Minibinder variants against a bacterial Roadblock/LAMTOR2 domain protein

The target was a bacterial Roadblock/LAMTOR2 domain-containing protein.

Target sequence: MAFSQEKIPAPQRLIEEEIAKVVNLGNIRAAFLFSEEGLSLAEVPGDNTTSVSQALELALSVQDAVNLLNEREQLQGTRELIFVTHSRTRYVIRYFKAFAQRVTLVLIVPPGKTYRAHTNRIIRAIKNISKL

Starting binder: MSKEELVKFLKKGQKDGLSIIKEDGSEFEASPNKLFYTDKDGKVYEFESDEIEDLVDFFNKVQ

Predicted structure:
Amino acid sequence: MAFSQEKIPAPQRLIEEEIAKVVNLGNIRAAFLFSEEGLSLAEVPGDNTTSVSQALELALSVQDAVNLLNEREQLQGTRELIFVTHSRTRYVIRYFKAFAQRVTLVLIVPPGKTYRAHTNRIIRAIKNISKL
Amino acid sequence: MSKEELVKFLKKGQKDGLSIIKEDGSEFEASPNKLFYTDKDGKVYEFESDEIEDLVDFFNKVQ
Repeated sequence: MAFSQEKIPAPQRLIEEEIAKVVNLGNIRAAFLFSEEGLSLAEVPGDNTTSVSQALELALSVQDAVNLLNEREQLQGTRELIFVTHSRTRYVIRYFKAFAQRVTLVLIVPPGKTYRAHTNRIIRAIKNISKL
Repeated sequence: MSKEELVKFLKKGQKDGLSIIKEDGSEFEASPNKLFYTDKDGKVYEFESDEIEDLVDFFNKVQ
């Protein structure tokens, strides 16, 4: 019998476990984390119908617009963007530093739910995991 | 990058609602009914819902 190589959980798995705890509270329906280049770093779709590719497409469109606003107005970076859908579900997009880069977190928030404390908890967890 | 591209993005977001918060605390809000800009000092500039180009022109003039 060969001993299995002991492995430390990948950051993606650790991040998804922390996000799932928050999703189970019901204030955030789904979350997706992307690298600066648009690679998926974590996905917790919950029972939301939005796919990873739809979340990425939104995040890229938002990034293009934010870049246009920053260049034109010489505004510094954007911290948060909220895009509301017809169903009143909100896509909350946060930008922050983790893994030595600017990452993008996309959260899907049901109508009427508070989200900022939960968002900040997720971001703190991601930053802590990025330091391991 | 162009004024036209920015106007198109803001109109798309305005349809259902869009909010952007900058690191300096300033905030842009767009909805079908109103357009708001709140500067870093808390002063609110209001625009009518069909005034996206006026809002973009305003951003060109704000220091």

All structures and binding effects here were computed rather than measured, so experiments might show something different.

The first mutant made the binder edits Leu6Gln, Phe9Leu and Lys22Ile. In the binder's first helix, Leu6 had rested against target Leu69 and Arg72, and Phe9 against target Ala65. Lys22, on its first strand, had touched target Leu75. With these edits, predicted binding got worse, and the starting design stayed the incumbent. No reliable pose emerged, but a polar glutamine and a smaller leucine may have weakened the helix's hydrophobic face.

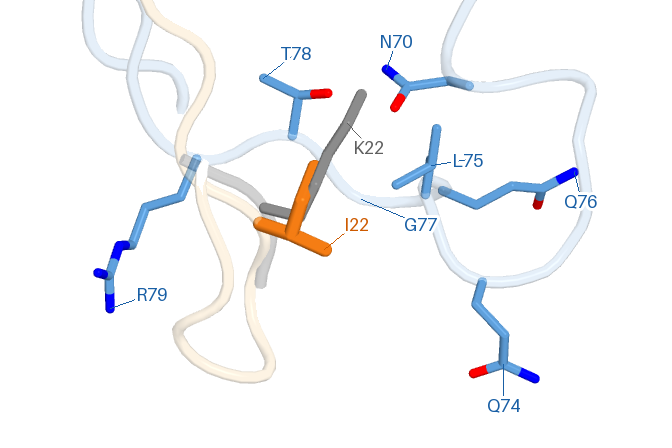
Lys22Ile is shown with the old side chain gray, the new one orange, and target residues including Asn70, Leu75 and Thr78 blue. Dashes in these pictures mark polar contacts in a single prediction; the discussion ignores those that don't recur across predictions.

Next came Gly17Trp, Ile20Asn and Lys22His. Gly17 had shared a backbone hydrogen bond with target Val84, while Ile20 and Lys22 had touched target Leu81 and Leu75, respectively. This mutant's modelled binding underperformed the incumbent's, and its placement was uncertain. Tryptophan may have crowded the loop leading into the strand, and asparagine was probably a poor partner for leucine.

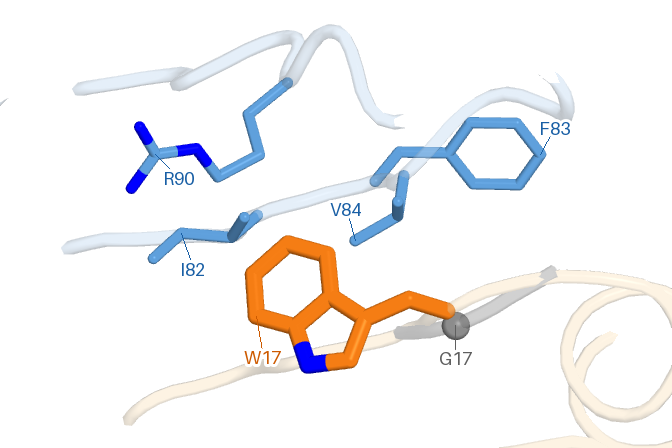
Gly17Trp is laid onto the earlier design's pose beside target Ile82, Phe83 and Val84.

Val56Phe and Phe59Tyr changed residues of the binder's second helix that had no consistent target contact. Against the target, this mutant was predicted to perform on par with the incumbent, and it was not kept. Phe56 reached target Leu75 and Tyr59 reached target Gln74, but the added contacts brought no evident benefit.

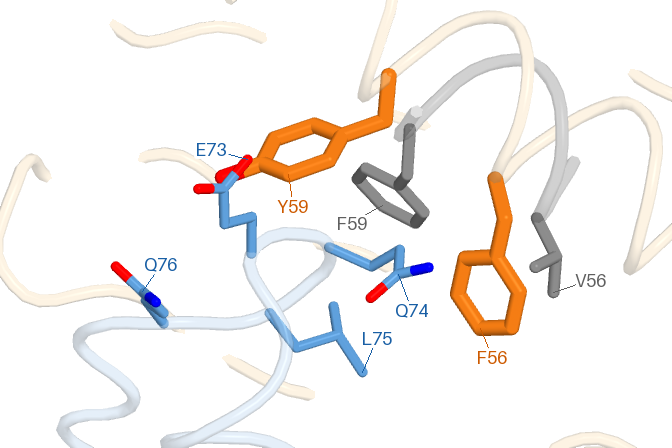
Phe59Tyr and Val56Phe appear near target Gln74 and Leu75, with the old binder laid onto the new pose.

Gly13Leu and Gly17Met replaced a first-helix glycine that had grazed target Phe83 and the loop glycine bonded to target Val84. When it came to this pair, computed binding got worse. The binder could not be placed with confidence, though a lack of room for larger side chains at either site would be a plausible cause.

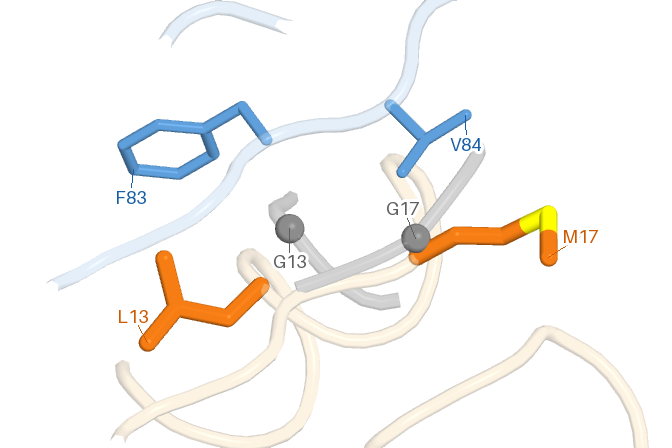
Gly17Met and Gly13Leu are shown with target Phe83 and Val84.

Another mutant paired Met1Arg with Lys22Gln. Met1 had lain against target Leu68, Glu71 and Arg72, and Lys22 against target Leu75. Its predicted binding far outperformed the incumbent's, and both edits were carried forward. Arg1 held no steady contact, whereas Gln22 hydrogen-bonded to target Asn70 and Thr78 and sat against the latter. Binder Phe9 also gained contact with target Leu81, and binder Ile20 with target Leu69. Glutamine's amide can both donate and accept hydrogen bonds, which likely suited this polar spot, although neither edit was tested alone.

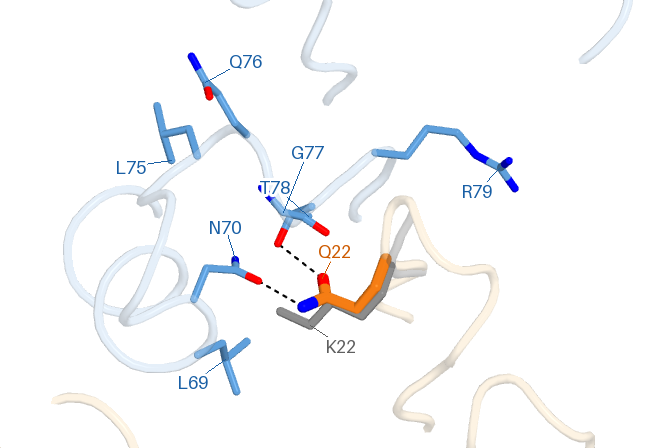
Lys22Gln is shown among target Asn70, Leu75 and Thr78.

Lys3Ile and Ile20Val altered a helix lysine with no regular partner and the strand isoleucine that touched target Leu69 and Leu81. Against the target, this mutant performed far worse than the incumbent in the predictions, with no dependable pose. Valine is only one carbon smaller, so bridging those leucines may have needed isoleucine's full reach, though the lysine edit could also have contributed.

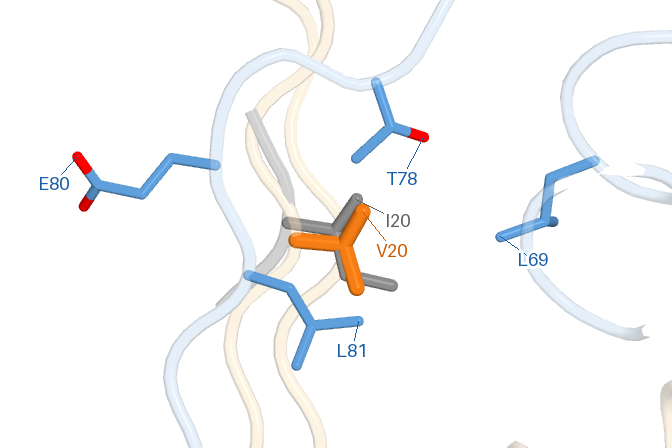
Ile20Val is shown near target Leu69 and Leu81.

Arg1Val, Gly17Ala and Leu18Lys followed. Arg1 had lacked a steady partner, Gly17 had bonded to target Val84, and Leu18 on the first strand had covered target Leu81 and Phe83. Here, expected binding got much worse, and the pose was unresolved. Lysine would have put a charge on a hydrophobic patch, and even alanine may have disturbed a loop that relied on glycine's small size and flexibility.

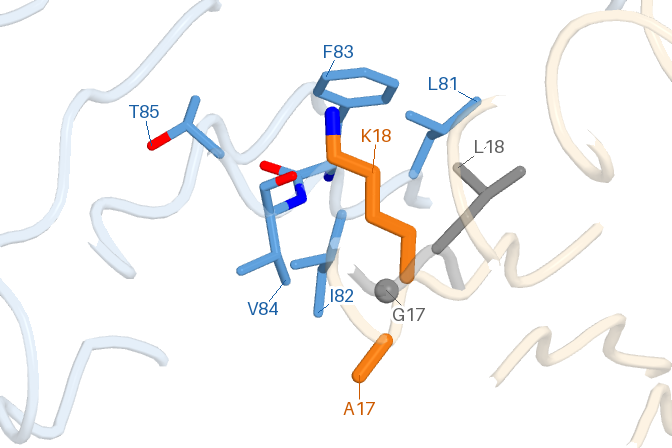
Gly17Ala and Leu18Lys are overlaid on the earlier design's pose beside target Leu81, Phe83 and Val84.

Ser2Asn and Phe9Arg both fell in the first helix, where Ser2 had brushed target Leu68 and Phe9 had nestled against target Val62, Ala65 and Leu81. The mutant's modelled binding fell far short of the incumbent's. No trustworthy pose came out, but charged arginine in that nonpolar site seemed the likelier cause.

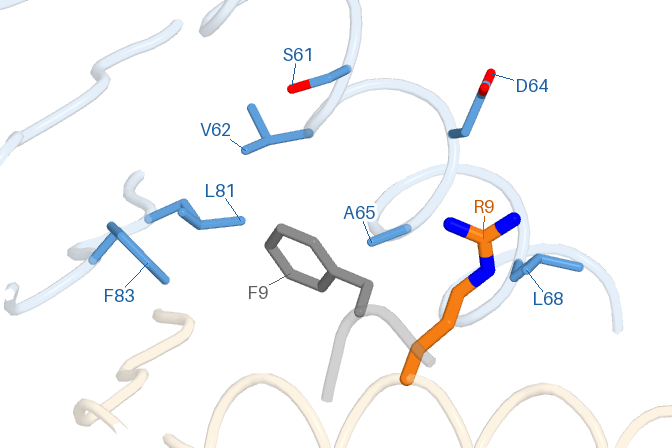
Phe9Arg is shown with target Val62, Ala65 and Leu81.

The next mutant combined Ser2Thr, Ser19Tyr and Gln22Leu. Ser2 had skimmed target Leu68, the strand residue Ser19 had paired with the backbone of target Ile82, and Gln22 had bonded to target Asn70 and Thr78. It was predicted to perform worse than the incumbent. Thr2 made only glancing contacts, and Tyr19 kept the backbone bond while adding packing against target Ile82 and Val84. Leu22 still touched target Thr78, but its side chain could not hydrogen-bond, probably the main cost. Binder Asp16, Leu18 and Phe59 also lost their respective contacts with target Thr85, Leu81 and Leu69.

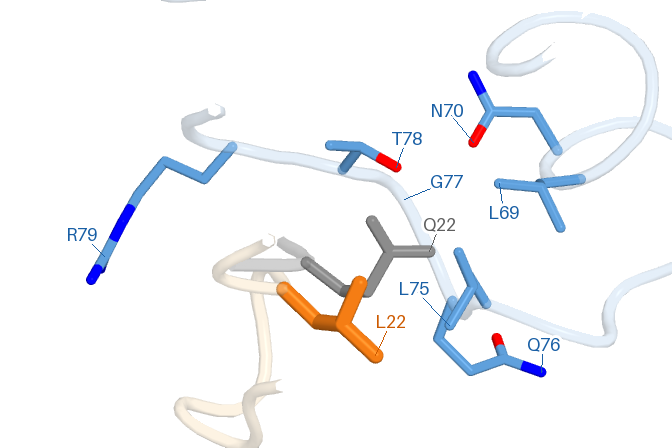
Gln22Leu is shown beside target Asn70, Leu75 and Thr78.

Phe9Trp, Asp16Val and Leu18Gly came together. Phe9 had met target Val62, Ala65 and Leu81, Asp16 at the helix's end had touched target Val84, Thr85 and His86, and Leu18 had lain on target Leu81 and Phe83. With this set, computed binding got far worse, leaving no credible pose. Tryptophan may have been too large, while glycine removed a hydrophobic side chain and probably loosened the strand.

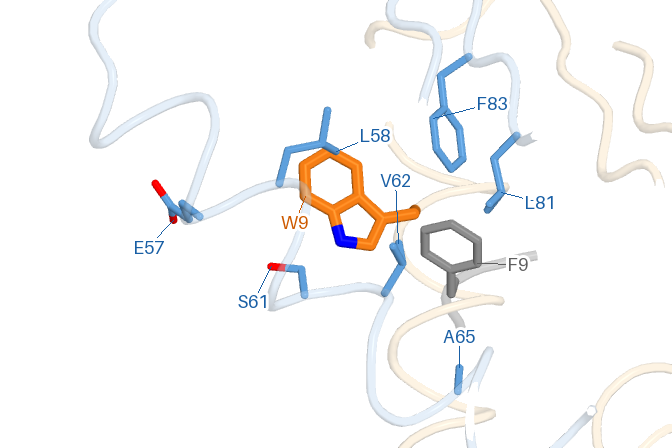
Phe9Trp is shown near target Val62, Ala65, Leu81 and Phe83.

Ile20Lys and Glu23Val changed the isoleucine against target Leu69 and Leu81, and a loop glutamate that had bonded to the backbone of target Gly77 and leaned on target Arg79. Predicted binding underperformed the incumbent's by a wide margin. The pose was uncertain, but burying lysine between leucines and removing an acid beside arginine could both have been costly.

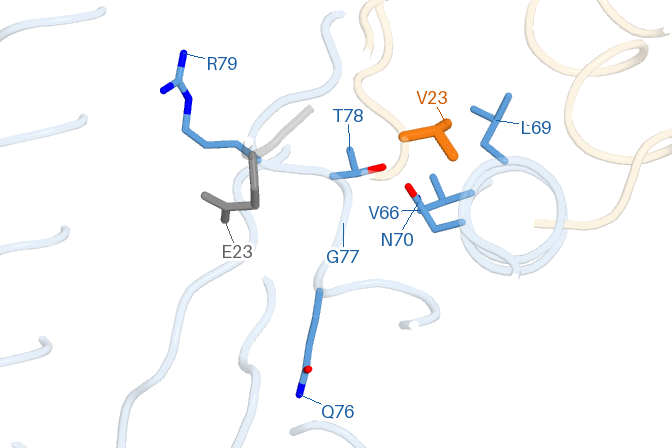
Glu23Val is laid onto the earlier design's pose near target Gly77 and Arg79.

Asp16Asn was then paired with Ser19Tyr. Asp16 had touched target Val84, Thr85 and His86, and Ser19 had made a backbone bond with target Ile82. Against the target, this mutant performed better in the predictions and became the incumbent. Asn16 stayed against target Val84 and Thr85, while Tyr19 kept the bond and packed against target Ile82 and Val84. An aromatic ring covering those hydrophobic residues plausibly helped. However, the same tyrosine had appeared in a losing mutant, and removing the aspartate's charge may also have mattered.

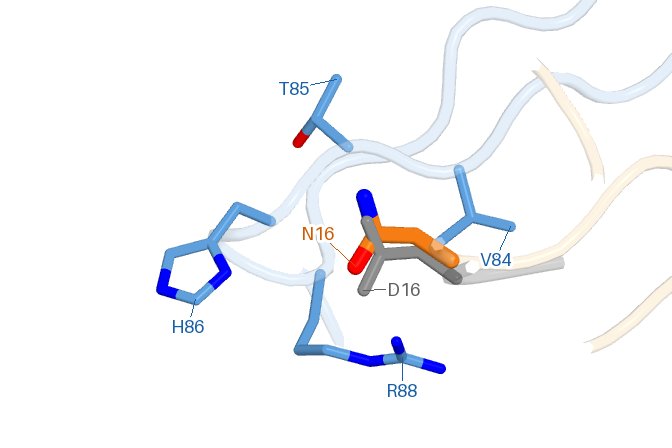
Asp16Asn is shown with target Val84, Thr85, His86 and Arg88.

Next were Ile21Arg, Ser26Val and Asn60Lys. Ile21 had formed backbone bonds with target Arg79 and Glu80 and rested on the latter. Ser26 on the second strand and Asn60 on the second helix had only grazed target Leu75 and Arg72, respectively. For this trio, modelled binding got worse. Arg21 kept the backbone bonds but lost the packing and sat near target Arg116, while Val26 and Lys60 had no stable contacts. Repulsion between the arginines may have outweighed gains elsewhere, where binder Phe9 reached target Phe83 and binder Gln22 bonded to the backbone of target Thr78.

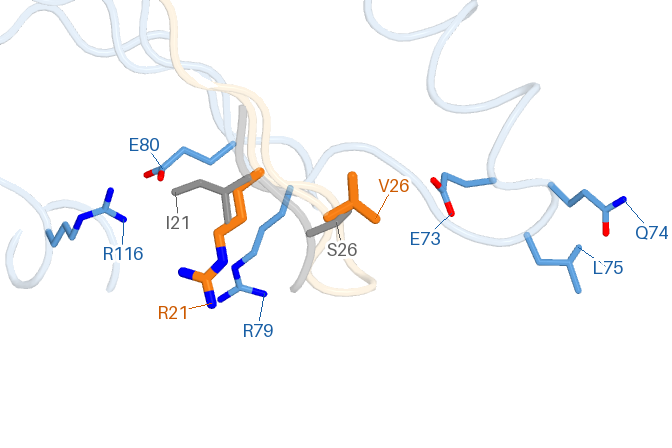
Ile21Arg and Ser26Val are shown with target Leu75, Glu80 and Arg116.

Ser2Trp and Ile21Pro replaced the serine that by then sat against target Leu68 and the isoleucine paired with target Arg79 and Glu80. The mutant's expected binding trailed far behind the incumbent's, without a reliable pose. Proline lacks a backbone amide hydrogen and likely disrupted the strand pairing, though the bulky tryptophan could have interfered too.

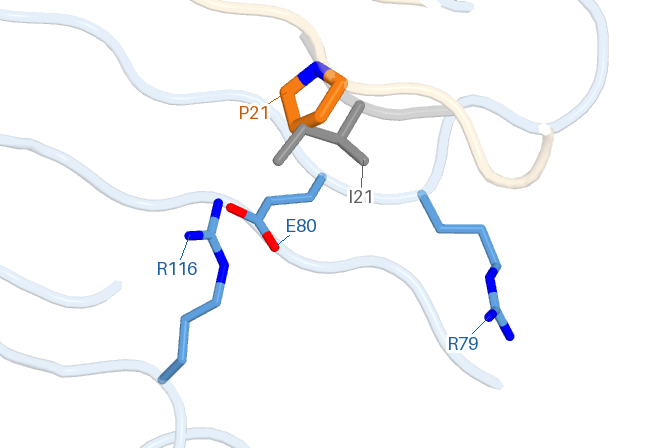
Ile21Pro is shown beside target Arg79, Glu80 and Arg116.

Lys12Arg and Ile20His changed a first-helix lysine lying on target Phe83 and the isoleucine touching target Leu69 and Leu81. This mutant was computed to perform far worse than the incumbent and could not be placed confidently. Histidine's polar ring probably fitted poorly between the leucines, although the arginine's effect could not be separated out.

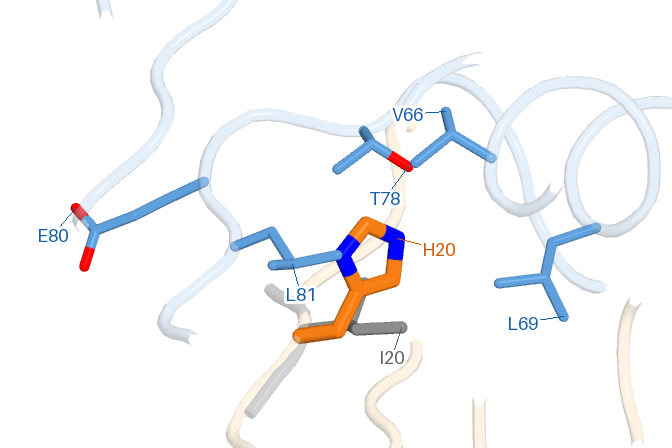
Ile20His is overlaid on the earlier design's pose near target Leu69 and Leu81.

Another mutant carried Gly25Asp, Asp54Glu and Phe59Tyr. Gly25 on the second strand and Asp54 on the second helix had made no lasting contact, while Phe59 had rested on target Leu69 and Leu75. With these edits, predicted binding got better, and all three joined the incumbent. Asp25 formed a salt bridge with target Arg79, Glu54 still had no steady partner, and Tyr59 kept the phenylalanine's contacts. Binder Asn16 also picked up target His86, and binder Gln22 gained a backbone hydrogen bond to target Arg79. The salt bridge seemed the likeliest contributor, though no mutant isolated it.

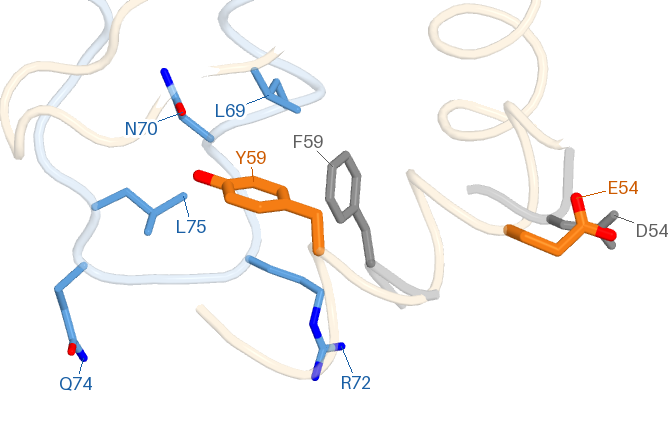
Phe59Tyr and Asp54Glu are shown with target Leu69, Arg72 and Leu75.

Ser2Phe and Glu23Lys altered the serine against target Leu68 and the glutamate against target Gly77 and Arg79. This mutant's modelled binding greatly underperformed the incumbent's, and no convincing pose was found. Lysine may have been repelled by target Arg79, and phenylalanine may have crowded the start of the binder's helix.

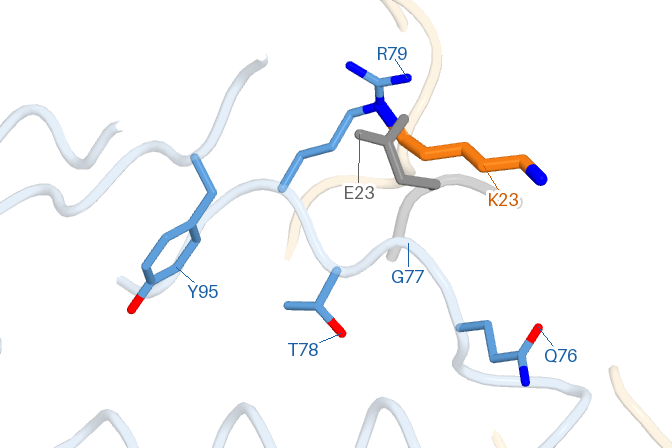
Glu23Lys is shown near target Gly77, Arg79 and Tyr95.

The best design overall carried Met1Arg, Asp16Asn, Ser19Tyr, Lys22Gln, Gly25Asp, Asp54Glu and Phe59Tyr. It ranked far above the start in predicted binding, with a confidently modelled interface.

Final binder: RSKEELVKFLKKGQKNGLYIIQEDDSEFEASPNKLFYTDKDGKVYEFESDEIEELVDFYNKVQ

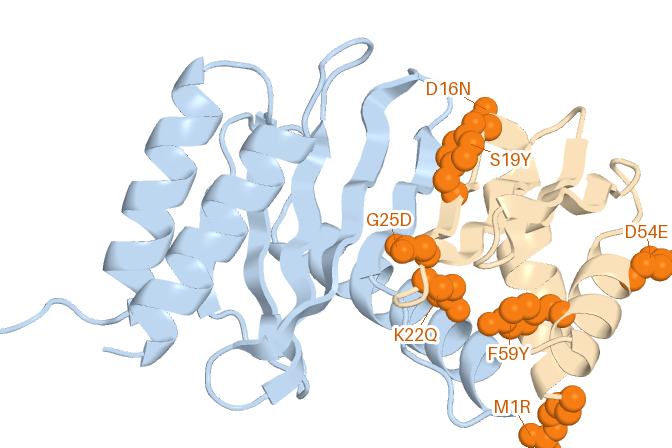
The final complex shows the target in pale blue and the binder in pale orange, with side chains that differ from the start as orange spheres.

Since every mutant combined edits, the preferences at single positions remained inferences. Overall, the predictions favored a binder that paired its backbone with the target's stretch from Gly77 to Val84, through binder positions 17, 19, 21 and 23, with glycine kept at 17. Beside that pairing they favored well-fitted hydrophobic side chains, with binder Leu6, Phe9, Leu18 and Ile20 covering the surface around target Ala65, Leu69, Leu81 and Phe83. Aromatic rings suited binder position 19, against target Ile82 and Val84, and position 59, against target Leu69 and Leu75. The preferred polar groups were an amide at binder position 22 for target Asn70 and Thr78, possibly another at 16, and acids at 23 and 25 near target Arg79.

The predictions disfavored binders with charged, polar or resized side chains at 9, 18 or 20, anything larger than glycine at 17, proline in the pairing strand, and possibly bulky rings at 2. They also went against positive charge at binder positions 21 and 23, where the target already presented Arg116 and Arg79.